Biochemist: The site on this DUF2141 domain-containing protein from Verrucomicrobiota is mostly loop, with greasy side chains mixed among polar ones and exposed backbone. How does a 69-residue minibinder cover the former without stranding the latter?

Target: MKRFALLFALFPLISQAADLTITVTGIRNDNGKIAALAFTQDQGFPDRVNQAFAQAQVNAQKGTVTLTIKNVPAGKVALTVLHDEDGDGKLRKNLLGIPQEGVGMTGKPLGNRAPKFQEAVIEIKDDEKKTIALKYW

Starting binder: QLDGYSKRELLEELARLVRAYMENGEDPAVDERAVAIVAVLLRDHGVDFSDVWSEEEVLEVIREALAAL

Co-folded model of the target and the binder:
């Protein structure tokens, strides 16, 4: 009697998800929060928290903090980190649109122009650890 | 009113305001005039600062636009 149900022969196509542990460095003061954002598309990149696929936040500490973004899809992902010194969930900018708080990302180094999504894209296979330094302007 | 200013005059005034901001920090009157000039430069002259993330790069865009006159 061995009707091994061939139901187990159907392997579902599953998307993998990863937990990303982010060490954020170069934090200039203890004010507000550090937010880490994961984007799977250009929309909302680099700083719109409500348009990120996934996010995490911790209280800021001068120097270094670590936080984890859970359930990030495997594949192409752009990661950003923000020092939200006011705790208002936004990257503060002056009237010319220049950031007044720290920003970091994966991929290419931040420069003097707004980053493009593709410049920050990395490939995620499984749980990973990343170190991201903040830049202030 | 800024609509009477040439492209060159707008670019030169914006450079002066940005340098003053870099030297002295935020000043609401300087900021408002700079934003107005940026809007006119985009609207009337096709000069775009929207992706610029530093004052030095604003000055570089201005320099390039002046060189093209």
């Amino acid at each position: 009697m061995k009707r091994f149900a061939l139901l187990f022969a159907l392997f579902p196509l599953i998307s993998q998800a990863a937990d990303l542990t982010i060490t954020v460095t170069g934090i200039r003061n203890d004010n507000g929060k550090i937010a880490a954002l994961a984007f799977t598309q250009d929309q909302g990149f680099p700083d719109r928290v409500n348009q990120a696929f996934a996010q995490a936040q911790v209280n800021a500490q001068k120097g270094t903090v670590t936080l984890t973004i859970k359930n990030v899809p495997a594949g192409k992902v752009a990661l950003t980190v923000l020092h939200d010194e006011d705790g208002d969930g936004k990257l503060r900018k002056n009237l010319l649109g220049i950031p007044q708080e720290g920003v970091g990302m994966t991929g290419k180094p931040l420069g003097n122009r707004a980053p493009k999504f593709q410049e920050a894209v990395i490939e995620i296979k499984d749980d990973e650890k990343k170190t991201i330094a903040l830049k202030y302007w | 009113q800024l609509d009477g200013y040439s492209k060159r005059e707008l670019l030169e005034e914006l450079a002066r305001l940005v340098r003053a901001y870099m030297e002295n920090g935020e000043d609401p009157a300087v900021d408002e005039r700079a934003v107005a000039i940026v809007a006119v430069l985009l609207r009337d002259h096709g000069v775009d600062f929207s992706d610029v993330w530093s004052e030095e790069e604003v000055l570089e865009v201005i320099r390039e636009a002046l060189a093209a006159l």

Structural biologist: The starting design finds no convincing pose there. All structures and binding effects here come from prediction, not experiment.

Biochemist: Each round builds on the best design so far and is compared with it. Does the binder mutation E57A gain or lose affinity?

Structural biologist: It gains predicted affinity and is kept. A57, in helix 3, rests against target N112. Replacing a long, charged side chain with a methyl probably lets the helix approach that loop.

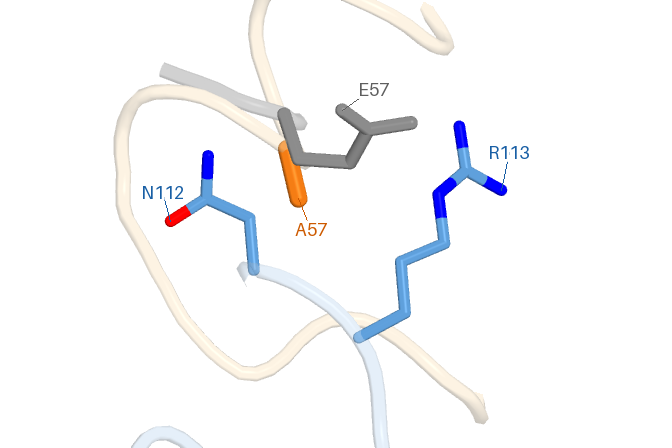
E57A near target N112 and R113, with the old side chain gray, the new one orange and target residues blue. These views use one predicted model apiece and draw its polar contacts as dashes; the text counts only contacts that most of the models share.

Biochemist: What's the effect of E55Y?

Structural biologist: Positive, as modelled, so it stays. In helix 3, glutamate only touched target I98. Tyrosine's ring covers L96 too, and it hydrogen-bonds to N94, suiting this half-greasy, half-polar patch. Binder S54 also gains a bond to target N112's backbone.

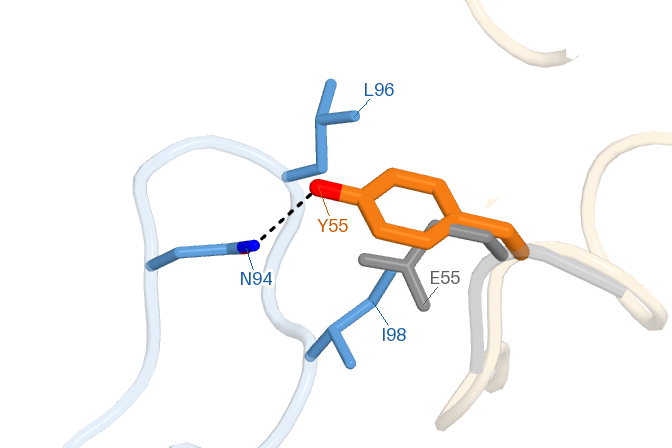
E55Y with target N94, L96 and I98.

Biochemist: Does V35A+S54L+A57G leave binding intact?

Structural biologist: No, predicted binding is badly impaired, with no reliable pose. V35 in helix 2 lay against target L95, while loop residue S54 hydrogen-bonded to N112 and A57 leaned on it. Losing serine's hydroxyl could matter, but the mutations aren't separated.

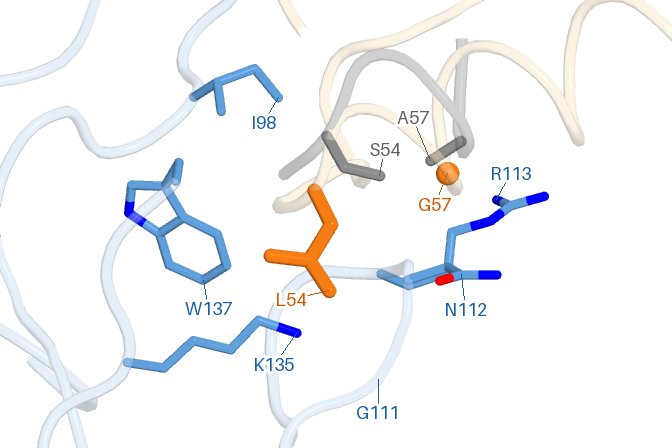
S54L+A57G with target I98, G111, N112, R113, K135 and W137.

Biochemist: Would you expect V61T to help engagement?

Structural biologist: Yes, it should help, and it is carried forward. Valine in helix 3 merely grazed target R113; threonine, similar in size, hydrogen-bonds to it. Binder D51 now packs against that arginine, and A57's backbone bonds to it.

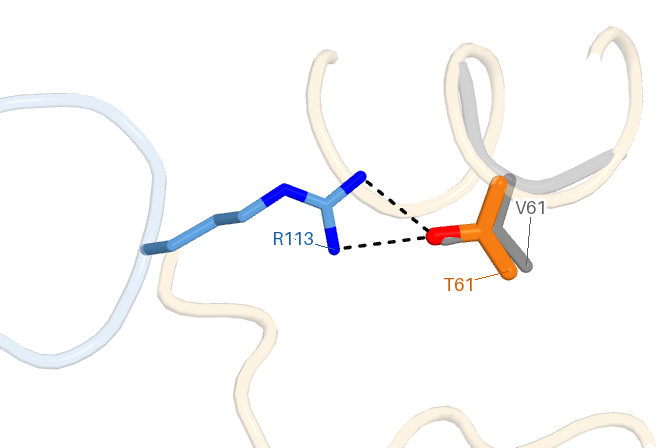
V61T with target R113.

Biochemist: Does P28I+Y55F+T61E gain or lose affinity?

Structural biologist: It loses heavily in the prediction. I28 in helix 2 reaches target L96 and E61 forms a salt bridge with R113, but F55 lacks the hydroxyl for N94. Binder S54 and A57 also lose bonds to the target. A new ion pair evidently guarantees nothing.

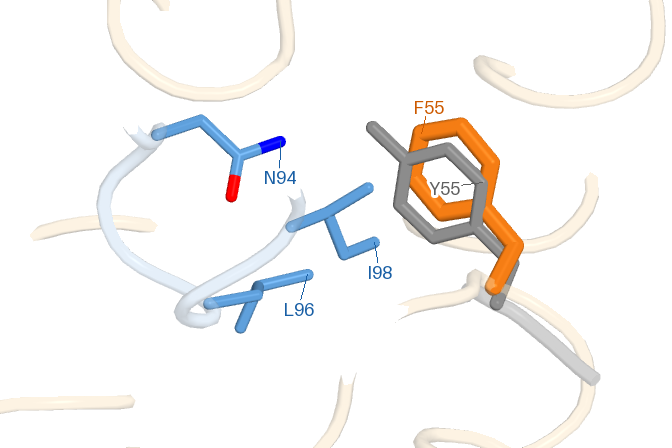
Y55F with target N94, L96 and I98.

Biochemist: And the effect of D51V?

Structural biologist: Strongly negative, by prediction. This loop aspartate packed against target R113 and paired with its charge. Valine keeps only the backbone bond to A114, and binder S54 and A57 lose bonds too, suggesting that the aspartate steadies its neighbours.

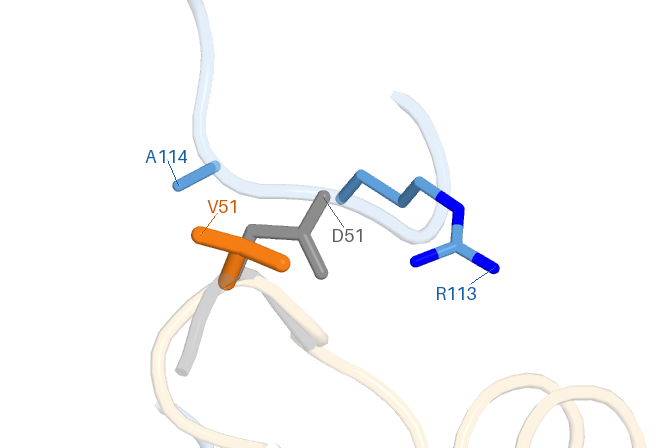
D51V with target R113 and A114.

Biochemist: Does binding survive D51A+Y55K+E60R?

Structural biologist: No, the modelled binding is far worse, without a dependable pose. D51 and helix 3's E60 both formed salt bridges with target R113, and Y55 bonded to N94. Removing both acids and putting a positive charge beside the arginine plausibly contributes.

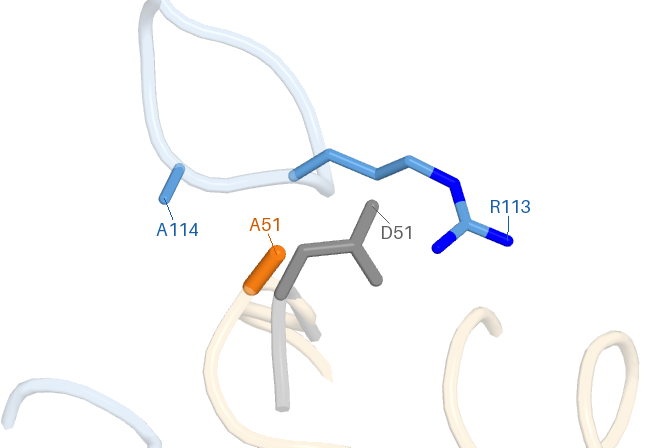
D51A with target R113 and A114.

Biochemist: Should A57I help?

Structural biologist: No, it should hinder engagement severely. Isoleucine still touches target N112 but loses alanine's contacts with R113, and binder D51's salt bridge goes too. As with glutamate here, the side chain seems too large.

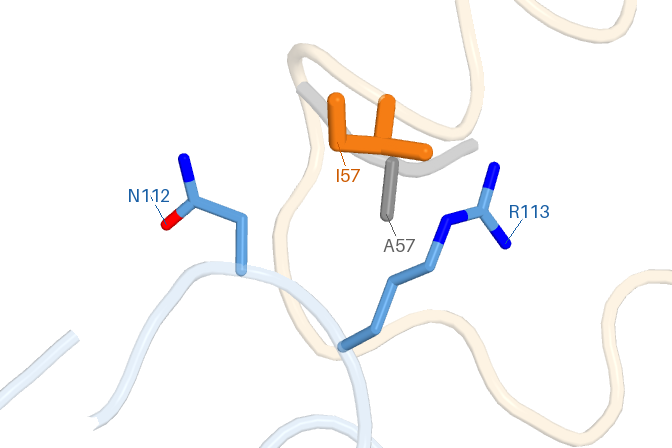
A57I with target N112 and R113.

Biochemist: Is W53T a gain or a loss?

Structural biologist: A large predicted loss. This loop tryptophan lies among target P46, P99, V103, R113, A114, P115 and W137. Threonine adds hydrogen bonds but no longer packs against P46, V103, A114 or P115. Polar contacts apparently cannot replace a big ring filling a largely hydrophobic pocket.

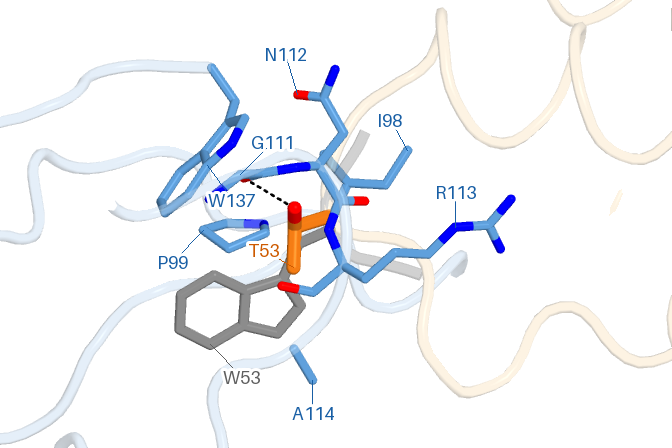
W53T with target I98, P99, G111, N112, R113, A114 and W137.

Biochemist: What does D51E do to binding?

Structural biologist: The computed effect is sharply negative. Glutamate keeps the charge and the backbone bond to target A114, yet loses both packing and salt bridge with R113. I infer that aspartate's shorter reach is what positions the carboxylate.

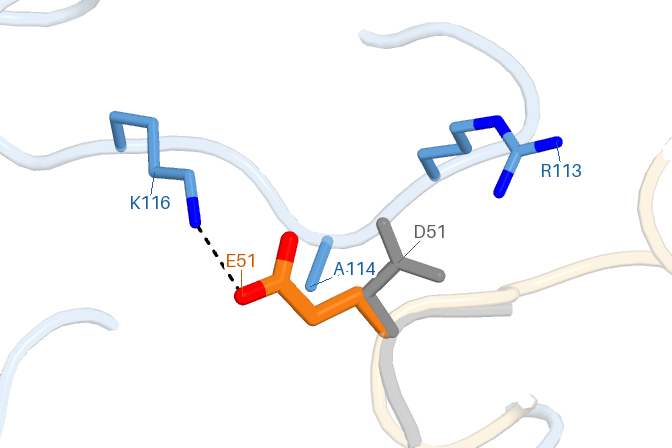
D51E with target R113, A114 and K116.

Biochemist: Does S54A+A57G+E60R preserve binding?

Structural biologist: No, it is predicted to be much weaker, with no trustworthy pose. The hydroxyl and methyl that met target N112 are gone, and a salt bridge to R113 gives way to like charges. Any of these could be responsible.

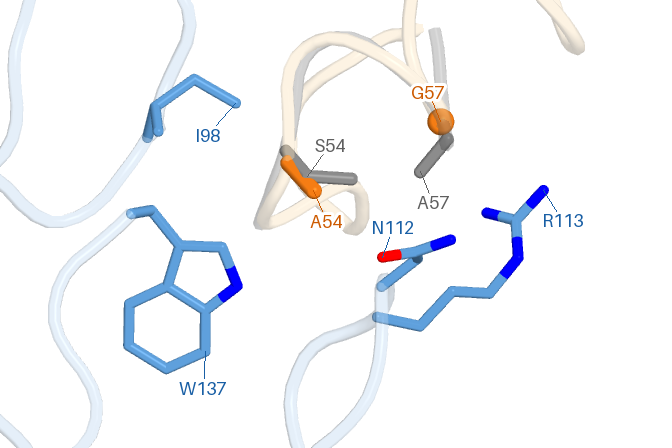
S54A+A57G with target I98, N112, R113 and W137.

Biochemist: Would you expect A29D+W53E+T61A to help?

Structural biologist: No, I'd expect it to hinder greatly; no convincing pose emerges. A29 in helix 2 touched target N94, and T61 bonded to R113. Putting a charge in tryptophan's pocket is a likely culprit given W53T, though it isn't isolated.

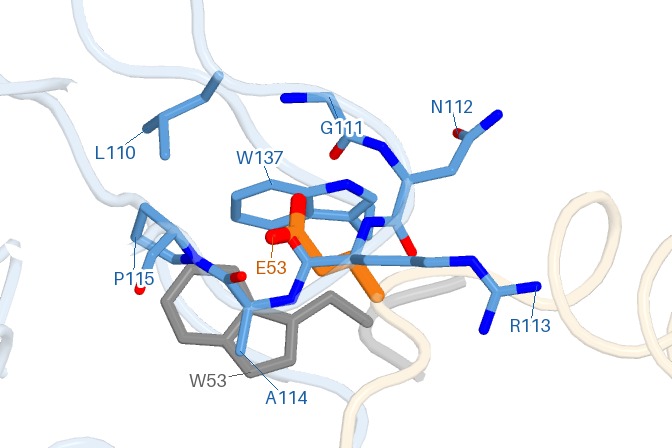
W53E, with the variant laid onto the earlier design's pose, beside target L110, G111, N112, R113, A114, P115 and W137.

Biochemist: Does V35D+V38I+E56A raise or lower affinity?

Structural biologist: It lowers predicted affinity greatly. Position 35 still meets target L95, while 38 in helix 2 and 56 in helix 3 still only brush L96 and N112. The contacts explain little, although a carboxylate against leucine may be costly.

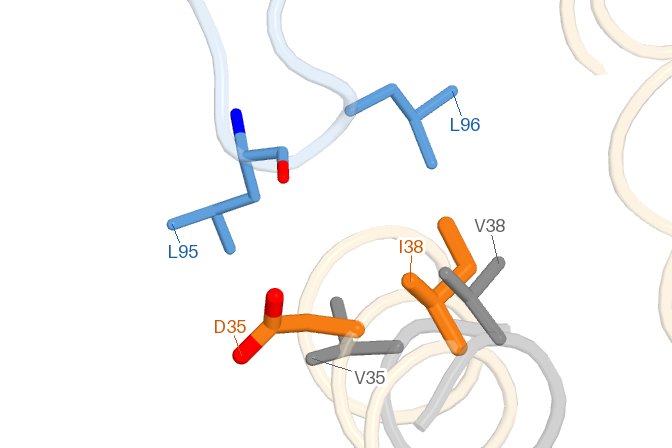
V35D+V38I with target L95 and L96.

Biochemist: Y21M+D27Y+E32R?

Structural biologist: Positive, as computed, and all are kept. None of these positions had a lasting target contact. Now loop residue Y27 lies against target Q100, while M21 in helix 1 and R32 in helix 2 skim L96 and L95. Binder V30 also meets N94 and L96. Broader coverage may be the shared benefit.

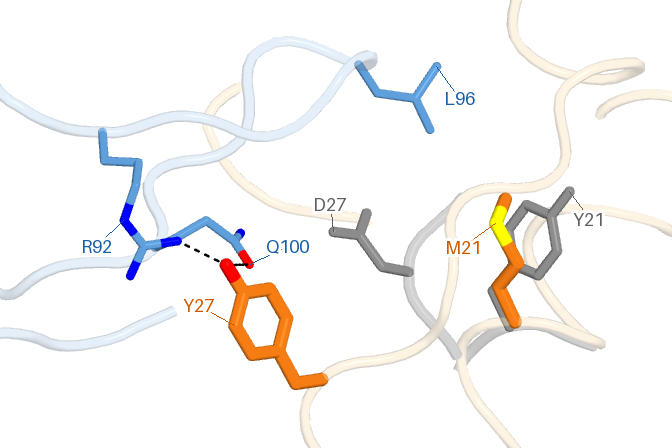
D27Y+Y21M, with the old binder laid onto the new pose, beside target R92, L96 and Q100.

Biochemist: Does A20Q+D31E+V35A leave binding intact?

Structural biologist: Yes, and it improves predicted binding, so the set is kept. Q20 in helix 1 stays off the target. In helix 2, D31 made no lasting contact, but the longer E31 packs against target N94 and L95 and bonds to L95's backbone. A35 still touches L95. Binder E26 gains a bond to N94 and A34 meets L96, while Y27 and V30 lose their contacts. Glutamate's reach may help, but the credit is shared.

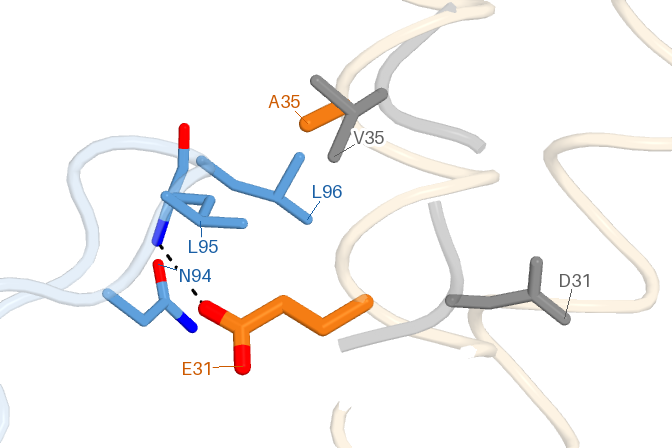
V35A+D31E with target N94, L95 and L96.

Biochemist: Should S54I aid engagement?

Structural biologist: No, it should hinder it greatly. Isoleucine packs against target N112 and W137 and keeps the backbone-to-backbone bond, but serine's other bonds to N112 vanish, as does A57's to R113. Added grease seems a poor exchange for the hydroxyl.

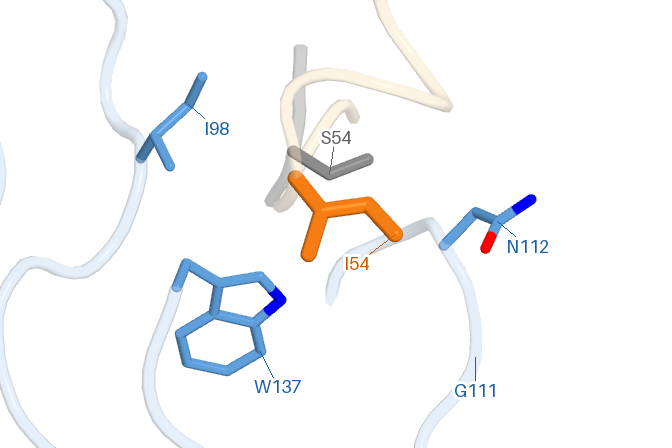
S54I with target I98, G111, N112 and W137.

Biochemist: Does E26D gain or lose affinity?

Structural biologist: Neither, in the prediction, so E26 stays. The shorter loop side chain gives up the hydrogen bond to target N94 and only grazes N94 and Q100. That bond appears dispensable.

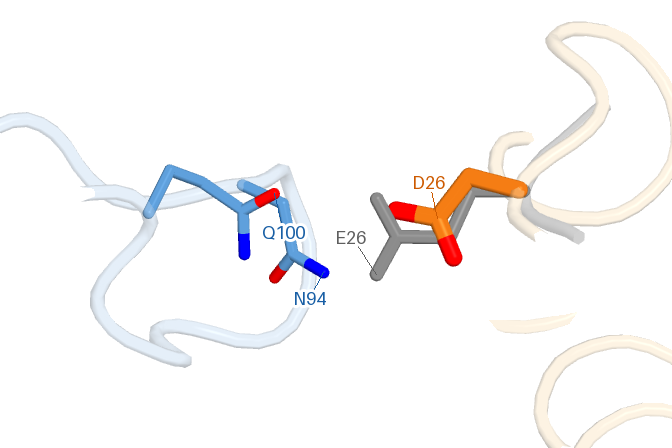
E26D with target N94 and Q100.

Biochemist: What's the effect of A34S+S54G+E56A?

Structural biologist: Negative, as modelled, though milder than S54I. S34 in helix 2 still meets target L96, and position 56 still skims N112. G54 keeps only its backbone bond to N112, and binder Y55 slips off L96. The missing hydroxyl again fits, without being isolated.

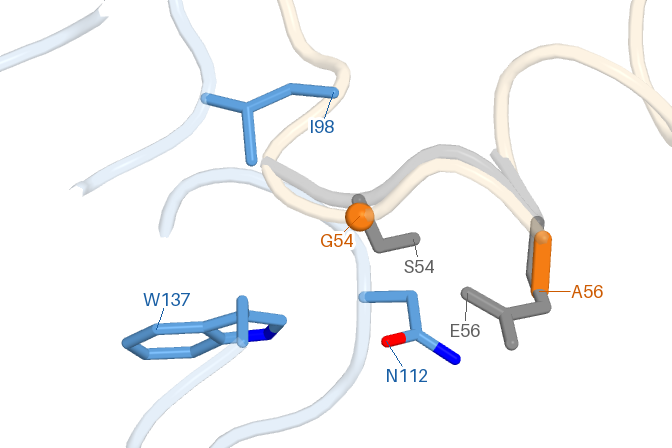
S54G+E56A with target I98, N112 and W137.

Biochemist: Does E26K leave binding intact?

Structural biologist: Yes, predicted binding is essentially untouched, and E26 stays. Lysine drops the bond to target N94 and just brushes Q100. Tolerating a charge reversal suggests a peripheral position.

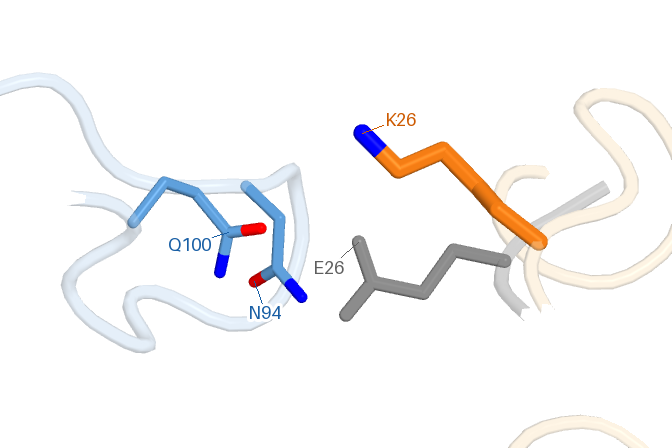
E26K with target N94 and Q100.

Biochemist: Which design comes out best overall?

Structural biologist: The one carrying A20Q+Y21M+D27Y+D31E+E32R+V35A+E55Y+E57A+V61T. It is predicted to bind far better than the start, with a confidently modelled interface.

Final binder: QLDGYSKRELLEELARLVRQMMENGEYPAVERRAAAIVAVLLRDHGVDFSDVWSYEAVLETIREALAAL

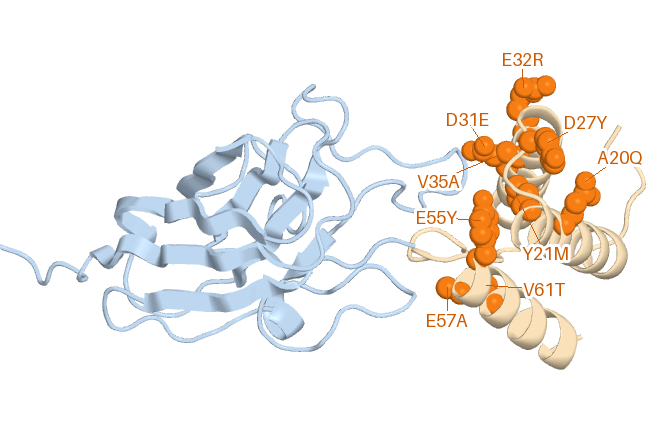
The final complex, target pale blue and binder pale orange, with side chains that differ from the start as orange spheres.

Biochemist: So what does this target want from a binder?

Structural biologist: The predictions favor a large aromatic, W53, in the hydrophobic pocket, with small S54 and A57 fitted against target N112. Around target R113 they favor the short acid D51 and the hydroxyl of T61, with E60 adding a salt bridge. On the target's N94 to I98 stretch, Y55 supplies both ring and hydrogen bond, while E31, R32, A34 and A35 cover the leucines. Position 26 is forgiving.

They disfavor shrinking 53, adding bulk at 54 or 57, and lengthening or neutralizing 51. Arginine at 60, aspartate at 35 and glycine at 57 also look risky, though those appear only alongside other mutations.